The target is small ribosomal subunit protein bS20 from Opitutae.

Target sequence: MANTKSAIKNIRKTAGQTQRNMAIKSRLKTLKKKVVVAAESGDKDATKVAAIAFVSALDKAAKTKIIHQNSARRLKASCAKYIFA

Starting nanobody, numbered sequentially along the chain: QVQLVETGGGLVQPGGSLRLSCTASGFTFSDSSMTWYRQAPGKQRELVAVITEGSLWINYTDSVRGRFTISRDNTKNMVYLQMNSLKPEDTAVYYCNVINSKSWGQGTQVTVSS

Predicted structure:
């Protein structure tokens, strides 16, 4: 027997999660671009800052299942060389 | 305004240990990635260690891996760097910072000399 209050709450929660997930994925794309642009400019300090920000966002997204762990692991491995180059 | 105060430096013999502390203010510490840098005389400031706020991703430059440990205490707004098995090459002024900040503290001098 379905609870109408529970059903309405689930619909609102799912819509909010979808919007948040899309915003997080958009932010990840932006952060990845910032790493690439900084690396191509040759500015090592800006590249480190951008790479650390991207790693932090990747960890958060993977922990909340917005992206797959394997995808996050691969991207973080590629960033470590920029962080400590 | 970001403010960073580094303490705990000193003169030690090779093989010795030091624990550096960093008090941070002017930003939401628990939401920030924190770093340690060092600058040896005549050299550029280099990143030594990183600790992120989220999943506690921790990483080090190769020359200190296995000897240095970064940690943080979000209740005190503090970052630490435990430095073991110190070498003369570790001689530098050490700075903590938050990602994206261009403000720097005075740093703390670490000198490793026989």
């Amino acid at each position: 027997m379905a609870n109408t209050k529970s059903a309405i709450k689930n619909i609102r929660k799912t819509a909010g999660q979808t919007q948040r997930n899309m915003a997080i994925k958009s932010r990840l794309k932006t952060l990845k671009k910032k790493v690439v642009v900084a690396a191509e400019s040759g500015d090592k300090d800006a590249t480190k800052v951008a790479a650390i920000a991207f790693v932090s966002a990747l960890d958060k997204a993977a922990k909340t299942k917005i992206i797959h762990q394997n995808s996050a692991r691969r991207l973080k491995a590629s960033c470590a060389k920029y962080i400590f180059a | 305004q970001v403010q960073l105060v580094e303490t705990g430096g000193g003169l030690v013999q090779p093989g010795g240990s030091l624990r550096l502390s960093c008090t941070a203010s002017g930003f939401t510490f628990s939401d920030s990635s924190m770093t340690w840098y060092r600058q040896a005389p005549g050299k550029q400031r280099e990143l030594v260690a990183v600790i992120t706020e989220g999943s506690l991703w921790i990483n080090y430059t190769d020359s200190v891996r296995g000897r240095f440990t970064i940690s943080r205490d979000n209740t005190k707004n503090m970052v630490y760097l435990q430095m073991n098995s110190l070498k003369p090459e570790d001689t530098a002024v050490y700075y903590c910072n938050v990602i994206n900040s261009k403000s720097w503290g005075q740093g703390t001098q670490v000198t490793v000399s026989s």

Every structure and binding outcome here comes from prediction, and none has been measured.

The first variant makes three changes to the nanobody: S33->G in CDR1, S55->W in CDR2 and I99->L in CDR3. Together they are predicted to diminish binding relative to the starting design, which serves as the baseline. In that design, I99 rests against the target's V49 and I52, S33 grazes the target's I52 and S56, and S55 makes no lasting contact. The variant cannot be placed reliably on the target, so its new contacts are unknown and no single change can be blamed.

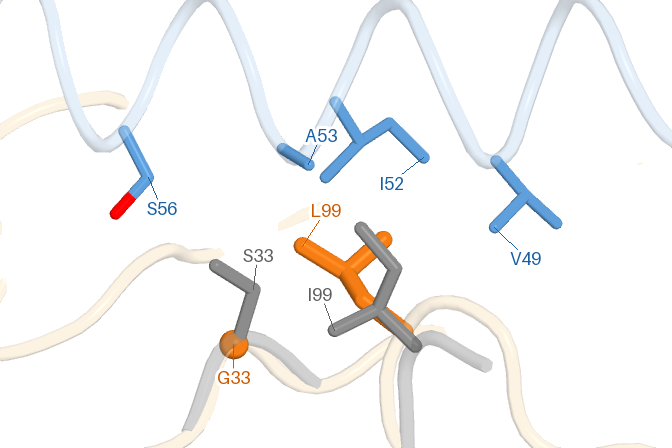
I99->L and S33->G laid onto the baseline pose near target V49, I52, A53 and S56, with old side chains in gray, new ones in orange and target residues in blue. Here and below, any dashes link polar atoms that lie close in one sampled model; the description keeps to bonds found in a majority of the models.

Next comes N59->R, alone, in CDR2, and predicted binding diminishes. The asparagine lies against F84, a loop residue near the end of the target chain, whereas the arginine variant finds no dependable binding position. A longer, charged side chain may be hard to accommodate in this particular sequence background. The baseline keeps N59.

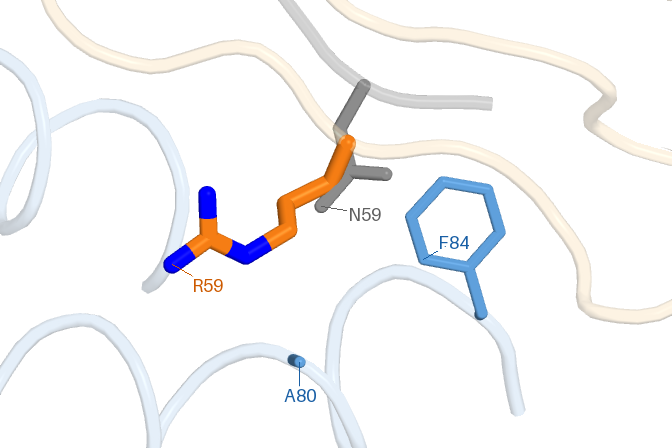
N59->R beside target A80 and F84.

Pairing T52->S with E53->R in CDR2 is predicted to diminish binding sharply. In the baseline, T52 lightly touches the target's S56 and D59, and E53 forms a hydrogen bond with that same serine. The variant's placement is uncertain, but charge offers a plausible explanation: the target's K60 is close by, and replacing glutamate with arginine would put two positive groups near each other.

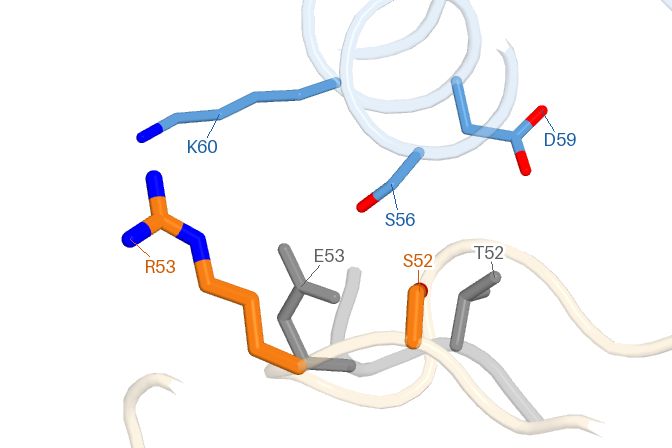
E53->R and T52->S with target S56, D59 and K60.

Another variant combines S33->H, G54->M and W57->L. Modelled binding is greatly diminished, and no clear docking arrangement emerges. Of the three original residues, W57 in CDR2 is the most engaged, lying across the target's V55, K76 and I83, while S33 is marginal and G54 has no steady partner. Leucine probably covers that patch less well than a broad aromatic ring, although the other two changes may share the cost.

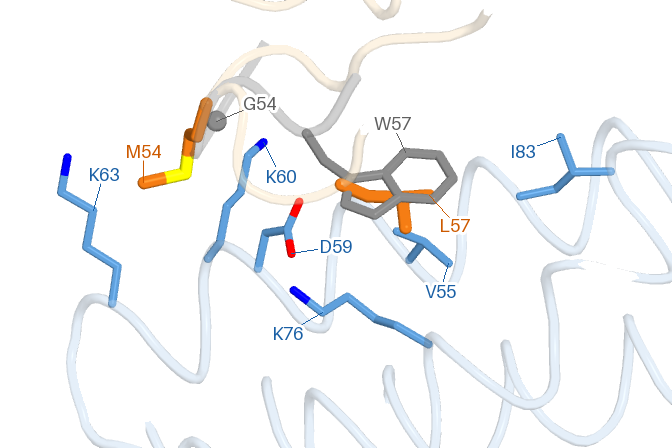
W57->L and G54->M with target V55, D59, K60, K63, K76 and I83.

On its own, S33->G is predicted to diminish binding. The serine only brushes the target's I52 and S56, yet without it the nanobody has no well-defined position on the target. Such light contacts hardly explain the loss. Glycine allows more backbone motion than other residues, so one possibility is that it loosens CDR1 next to the interface.

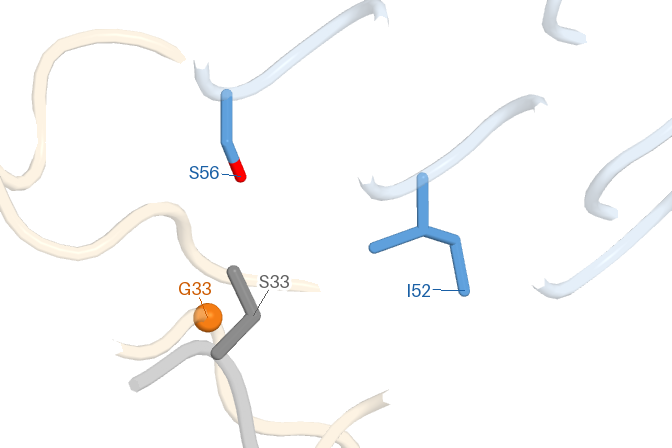
S33->G near target I52 and S56.

With V50->Y, S55->D and N100->Q together, computed binding diminishes. The baseline's V50, in CDR2, sits against the target's I52 and F84, and its N100, in CDR3, leans on the target's V49. No trustworthy contacts can be read for the replacements. Tyrosine may be too large for the hydrophobic space that valine occupies, but this variant does not test that idea separately.

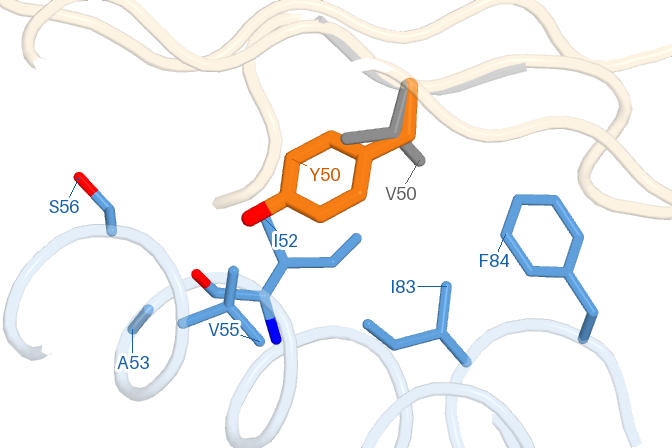
V50->Y laid onto the baseline pose among target I52, V55, S56, I83 and F84.

The single change N59->D leaves predicted binding essentially unchanged. Aspartate has nearly the shape of asparagine and lies against the target's F84 just as asparagine does. This suggests that the contact depends on simple packing and can tolerate a negative charge. With nothing gained, the starting design remains the baseline.

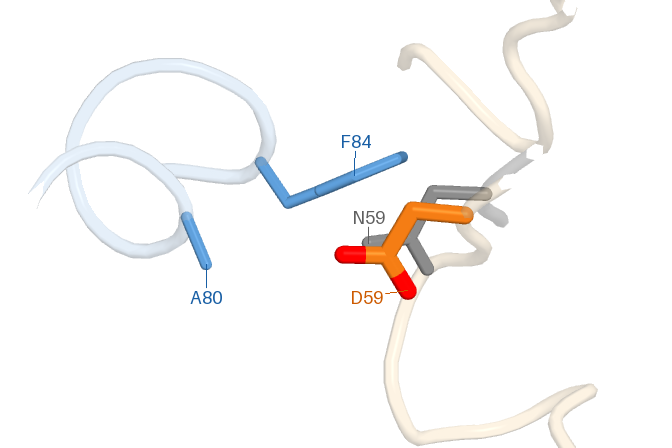
N59->D beside target A80 and F84.

Two CDR2 changes, E53->H and W57->Q, are predicted to diminish binding severely. They replace the glutamate that hydrogen-bonds to the target's S56 and the ring that covers the target's V55, K76 and I83, and the resulting complex is too uncertain to interpret. Histidine lacks the negative charge, and glutamine offers little nonpolar surface, so either change could be responsible.

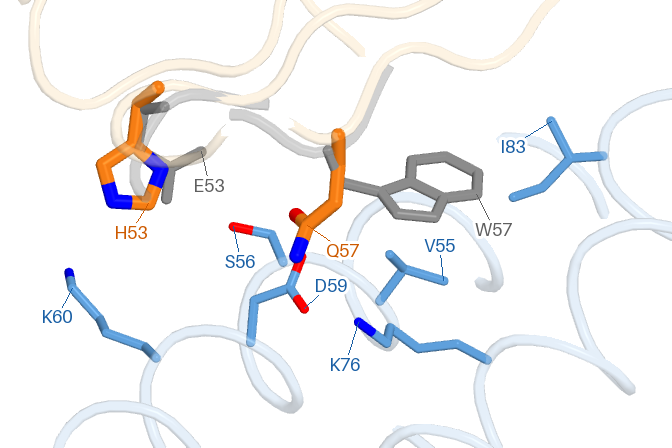
W57->Q and E53->H laid onto the baseline pose with target V55, S56, D59, K60, K76 and I83.

The next variant carries V50->R, S55->Y and N100->V, and its expected binding is much diminished. The original contacts, V50 with the target's I52 and F84 and N100 with the target's V49, have no reliable counterparts in the new model. Arginine is a reasonable suspect, because burying a charge among hydrophobic side chains means stripping away its water without supplying a partner.

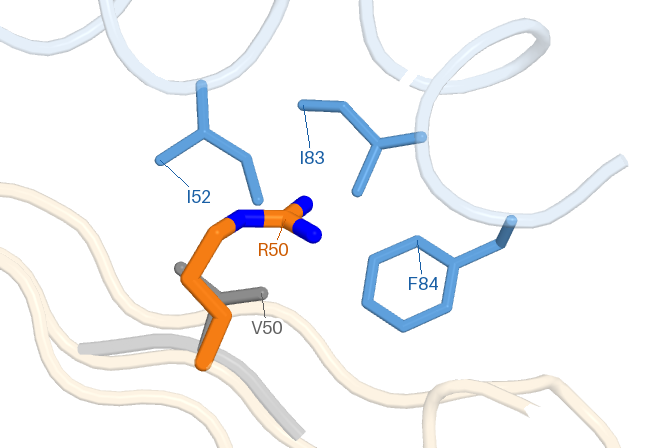
V50->R laid onto the baseline pose near target I52, I83 and F84.

Combining V50->P, G54->R and N100->R diminishes predicted binding and leaves the nanobody without a settled orientation. Proline could distort the strand that presents V50 to the target's I52 and F84. The arginines, one replacing an unengaged glycine and the other a contact with the target's V49, also add positive charge near a lysine-rich surface. These effects cannot be separated here.

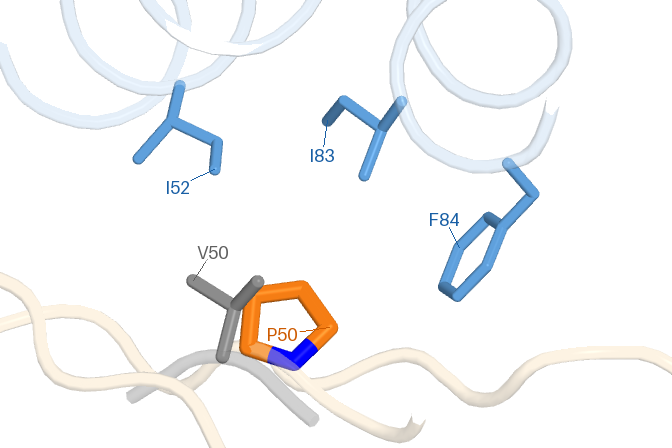
V50->P near target I52, I83 and F84.

N100->G, made alone in CDR3, is predicted to boost binding. Asparagine presses against the target's V49, whereas glycine scarcely reaches it, so the local contact actually shrinks. The added contact appears elsewhere, as the nanobody's E53 now lies against the target's K60. Removing the side chain may let the nanobody settle a little differently along the helix. This variant becomes the baseline.

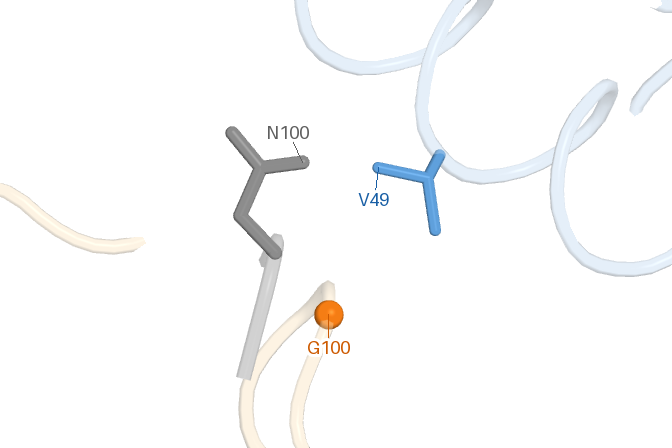
N100->G beside target V49.

On that background, S33->D, L56->R and I99->Y are predicted to diminish binding heavily. In the baseline, S33 skims the target's I52, L56 in CDR2 rests on the target's D59, and I99 meets the target's V49 and I52. The variant has no convincing fit. A charge and a bulky ring may both be awkward beside the target's I52, and there is no evidence that the new arginine pairs with the target's D59.

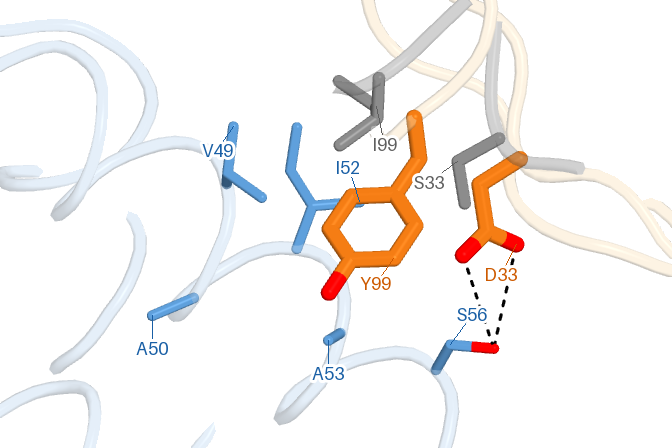
I99->Y and S33->D with target V49, A50, I52, A53 and S56.

When E53->M is paired with N59->T, modelled binding diminishes steeply. The baseline's E53 hydrogen-bonds to the target's S56 and also lies along the target's K60, forming a salt bridge with it. Methionine cannot reproduce those polar interactions, which makes it the likelier cause. Threonine might also disturb the contact that N59 makes with the target's F84, but the variant's placement is too doubtful to tell.

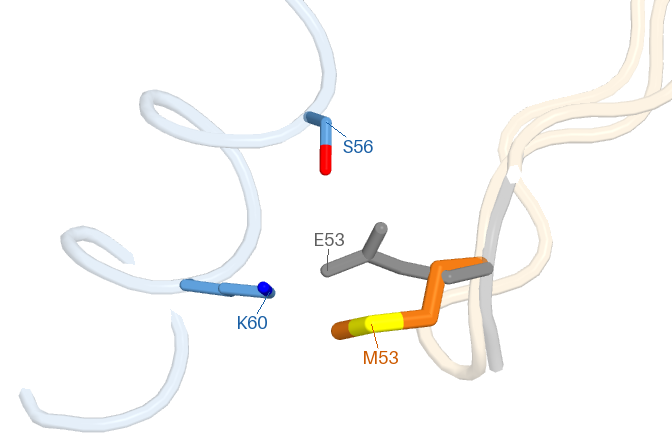
E53->M laid onto the baseline pose near target S56 and K60.

The change I99->P in CDR3 boosts predicted binding. Isoleucine contacts both V49 and I52 of the target, while proline keeps only I52. Meanwhile, the nanobody's T52 gains a hydrogen bond to the target's D59. Proline is compact and nonpolar and restricts the backbone, so it may hold CDR3 in a shape that lets CDR2 engage more fully. P99 joins G100 in the baseline.

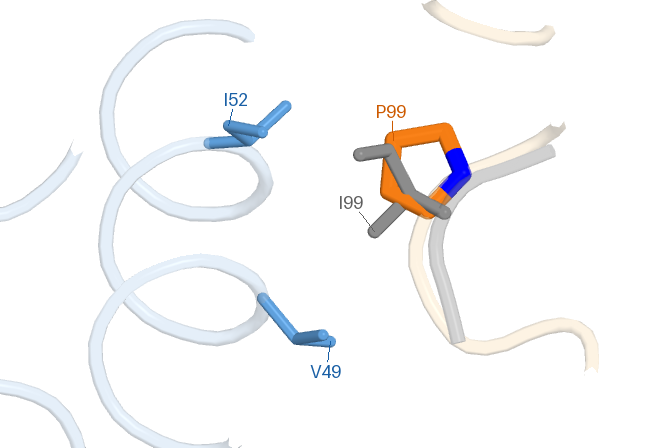
I99->P beside target V49 and I52.

Making D31->E in CDR1 along with W57->Y is expected to boost binding. D31 has a faint contact with the target's K60, and E31 has no persistent contact at all. Tyrosine keeps tryptophan's packing against the target's V55, K76 and I83 but gives up a contact with its A80, and the nanobody's T52 now also rests against the target's S56. A smaller aromatic ring may seat CDR2 more comfortably, though neither change is tested alone. Both are carried forward.

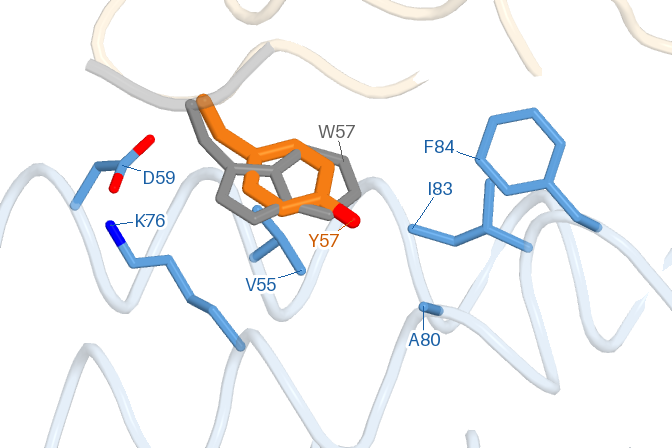
W57->Y with target V55, D59, K76, A80, I83 and F84.

A variant with Y57->F, N59->R and G100->Y is predicted to boost binding, and it becomes the baseline. The contacts do not show why. Phenylalanine covers the same target residues as tyrosine, V55, K76 and I83; arginine takes over asparagine's contact with the target's F84; and Y100, like the glycine, only grazes the target's V49. Notice that N59->R, unfavorable in the starting design, is accommodated here, so the effect of a change can depend on the rest of the sequence.

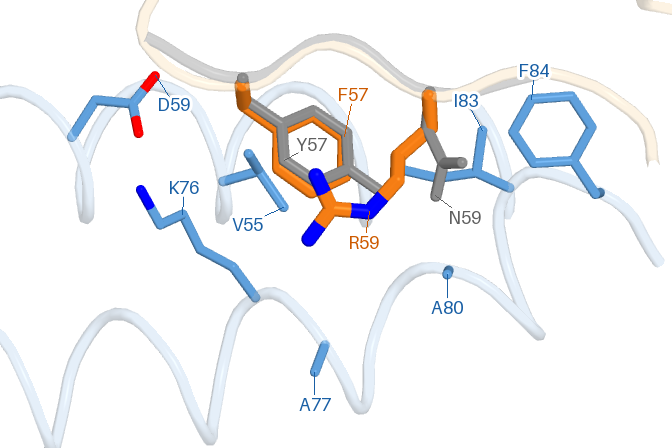
Y57->F and N59->R with target V55, K76, A80, I83 and F84.

Applying F57->Y and R59->N, which reverses two of those changes, makes no appreciable difference to computed binding. Tyrosine retains the packing on the target's V55, K76 and I83 and adds a backbone hydrogen bond to the target's D59, while asparagine again meets the target's F84. Because Y100 is still present, this indirectly points to G100->Y as the source of the previous gain, despite its slight contact. The baseline keeps F57 and R59.

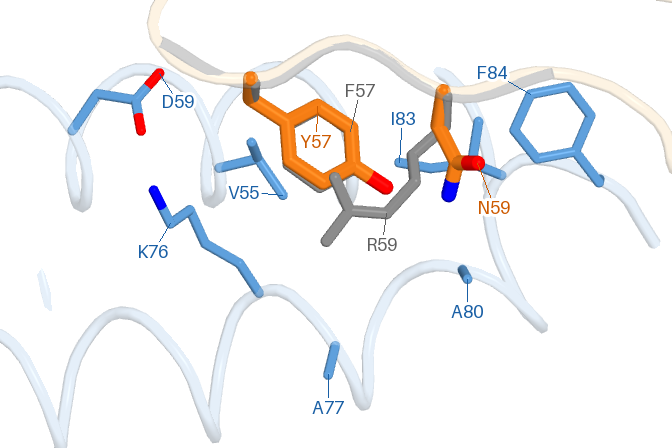
F57->Y and R59->N with target V55, D59, K76, I83 and F84.

With T52->G as the only change, predicted binding diminishes drastically. Threonine's hydrogen bond to the target's D59 disappears, and glycine manages just a glancing contact with the target's S56. New packing appears elsewhere, between the nanobody's T35 and the target's I52 and between its Y100 and the target's V49 and A53, but does not compensate. Threonine probably anchors CDR2 through its hydroxyl group and may also steady the loop, and it stays in the baseline.

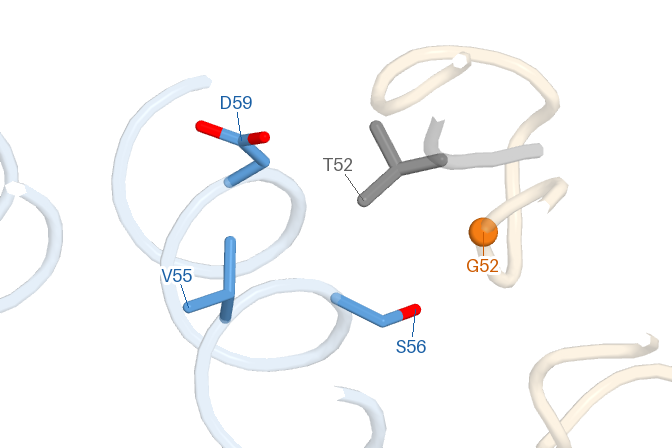
T52->G near target V55, S56 and D59.

Together, S33->P and F57->Y leave expected binding about level. Serine lightly touches the target's I52 and S56, whereas proline sits more fully against I52. Tyrosine and phenylalanine again cover the same target patch of V55, K76 and I83. Tolerance of proline fits the idea that position 33 suits a small residue less flexible than glycine, but the pair brings no clear benefit and is not kept.

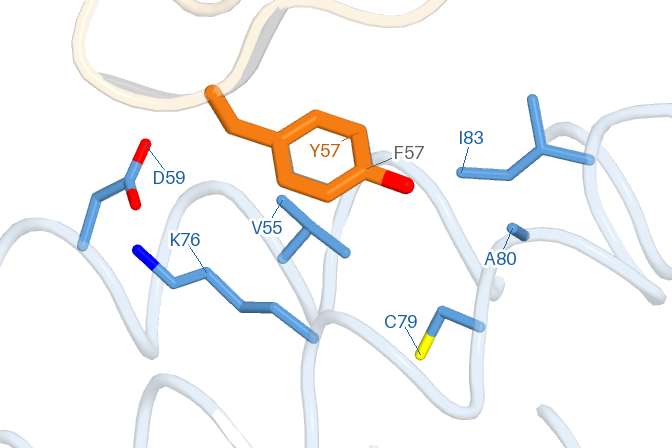
F57->Y with target V55, D59, K76, C79, A80 and I83.

The best design overall therefore carries D31->E, W57->F, N59->R, I99->P and N100->Y. Together these changes are predicted to boost binding greatly over the starting nanobody, and the interface is modelled with confidence.

Final sequence: QVQLVETGGGLVQPGGSLRLSCTASGFTFSESSMTWYRQAPGKQRELVAVITEGSLFIRYTDSVRGRFTISRDNTKNMVYLQMNSLKPEDTAVYYCNVPYSKSWGQGTQVTVSS

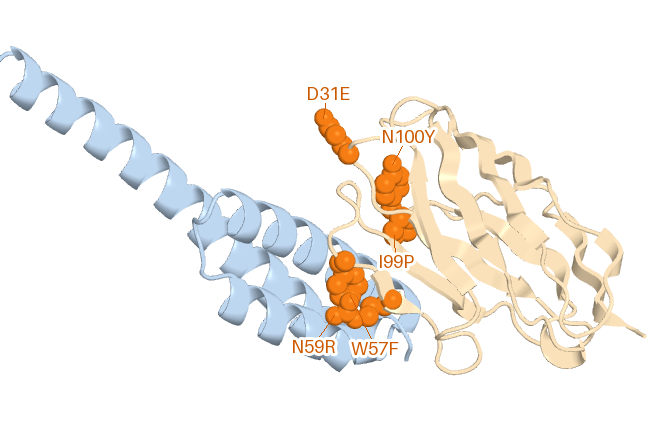
The whole final complex, with the target in pale blue, the nanobody in pale orange and the side chains that differ from the start as orange spheres.

The predictions favor a binder that covers the hydrophobic side of this target's helices and makes specific polar contacts alongside it. CDR2 does most of this work. It needs threonine at position 52 to hydrogen-bond with the target's D59, and appears to prefer glutamate at 53 to engage the target's S56 and K60, while L56 adds packing against the target's D59. Binder position 57 suits an aromatic ring over the target's V55, K76 and I83, with phenylalanine and tyrosine performing similarly.

Around that core, the models favor compact nonpolar residues against the target's I52, namely valine at binder position 50 and proline at 99. The framework also contributes, although no variant tests it: Y37 hydrogen-bonds to the target's K48, L47 meets the target's K48, I83 and F84, and T61 adds a contact with F84. Binder position 59 accepts several side chains beside the target's F84, depending on background. At position 100, glycine is preferred to asparagine and tyrosine seems better still, for reasons the contacts leave unclear.

The clearest things to avoid are glycine at binder positions 52 and 33, each of which diminishes predicted binding by itself. Evidence from combined changes also argues against losing the negative charge at 53, giving up the aromatic ring at 57, placing a bulky, charged or backbone-distorting residue at 50, and putting a large ring at 99.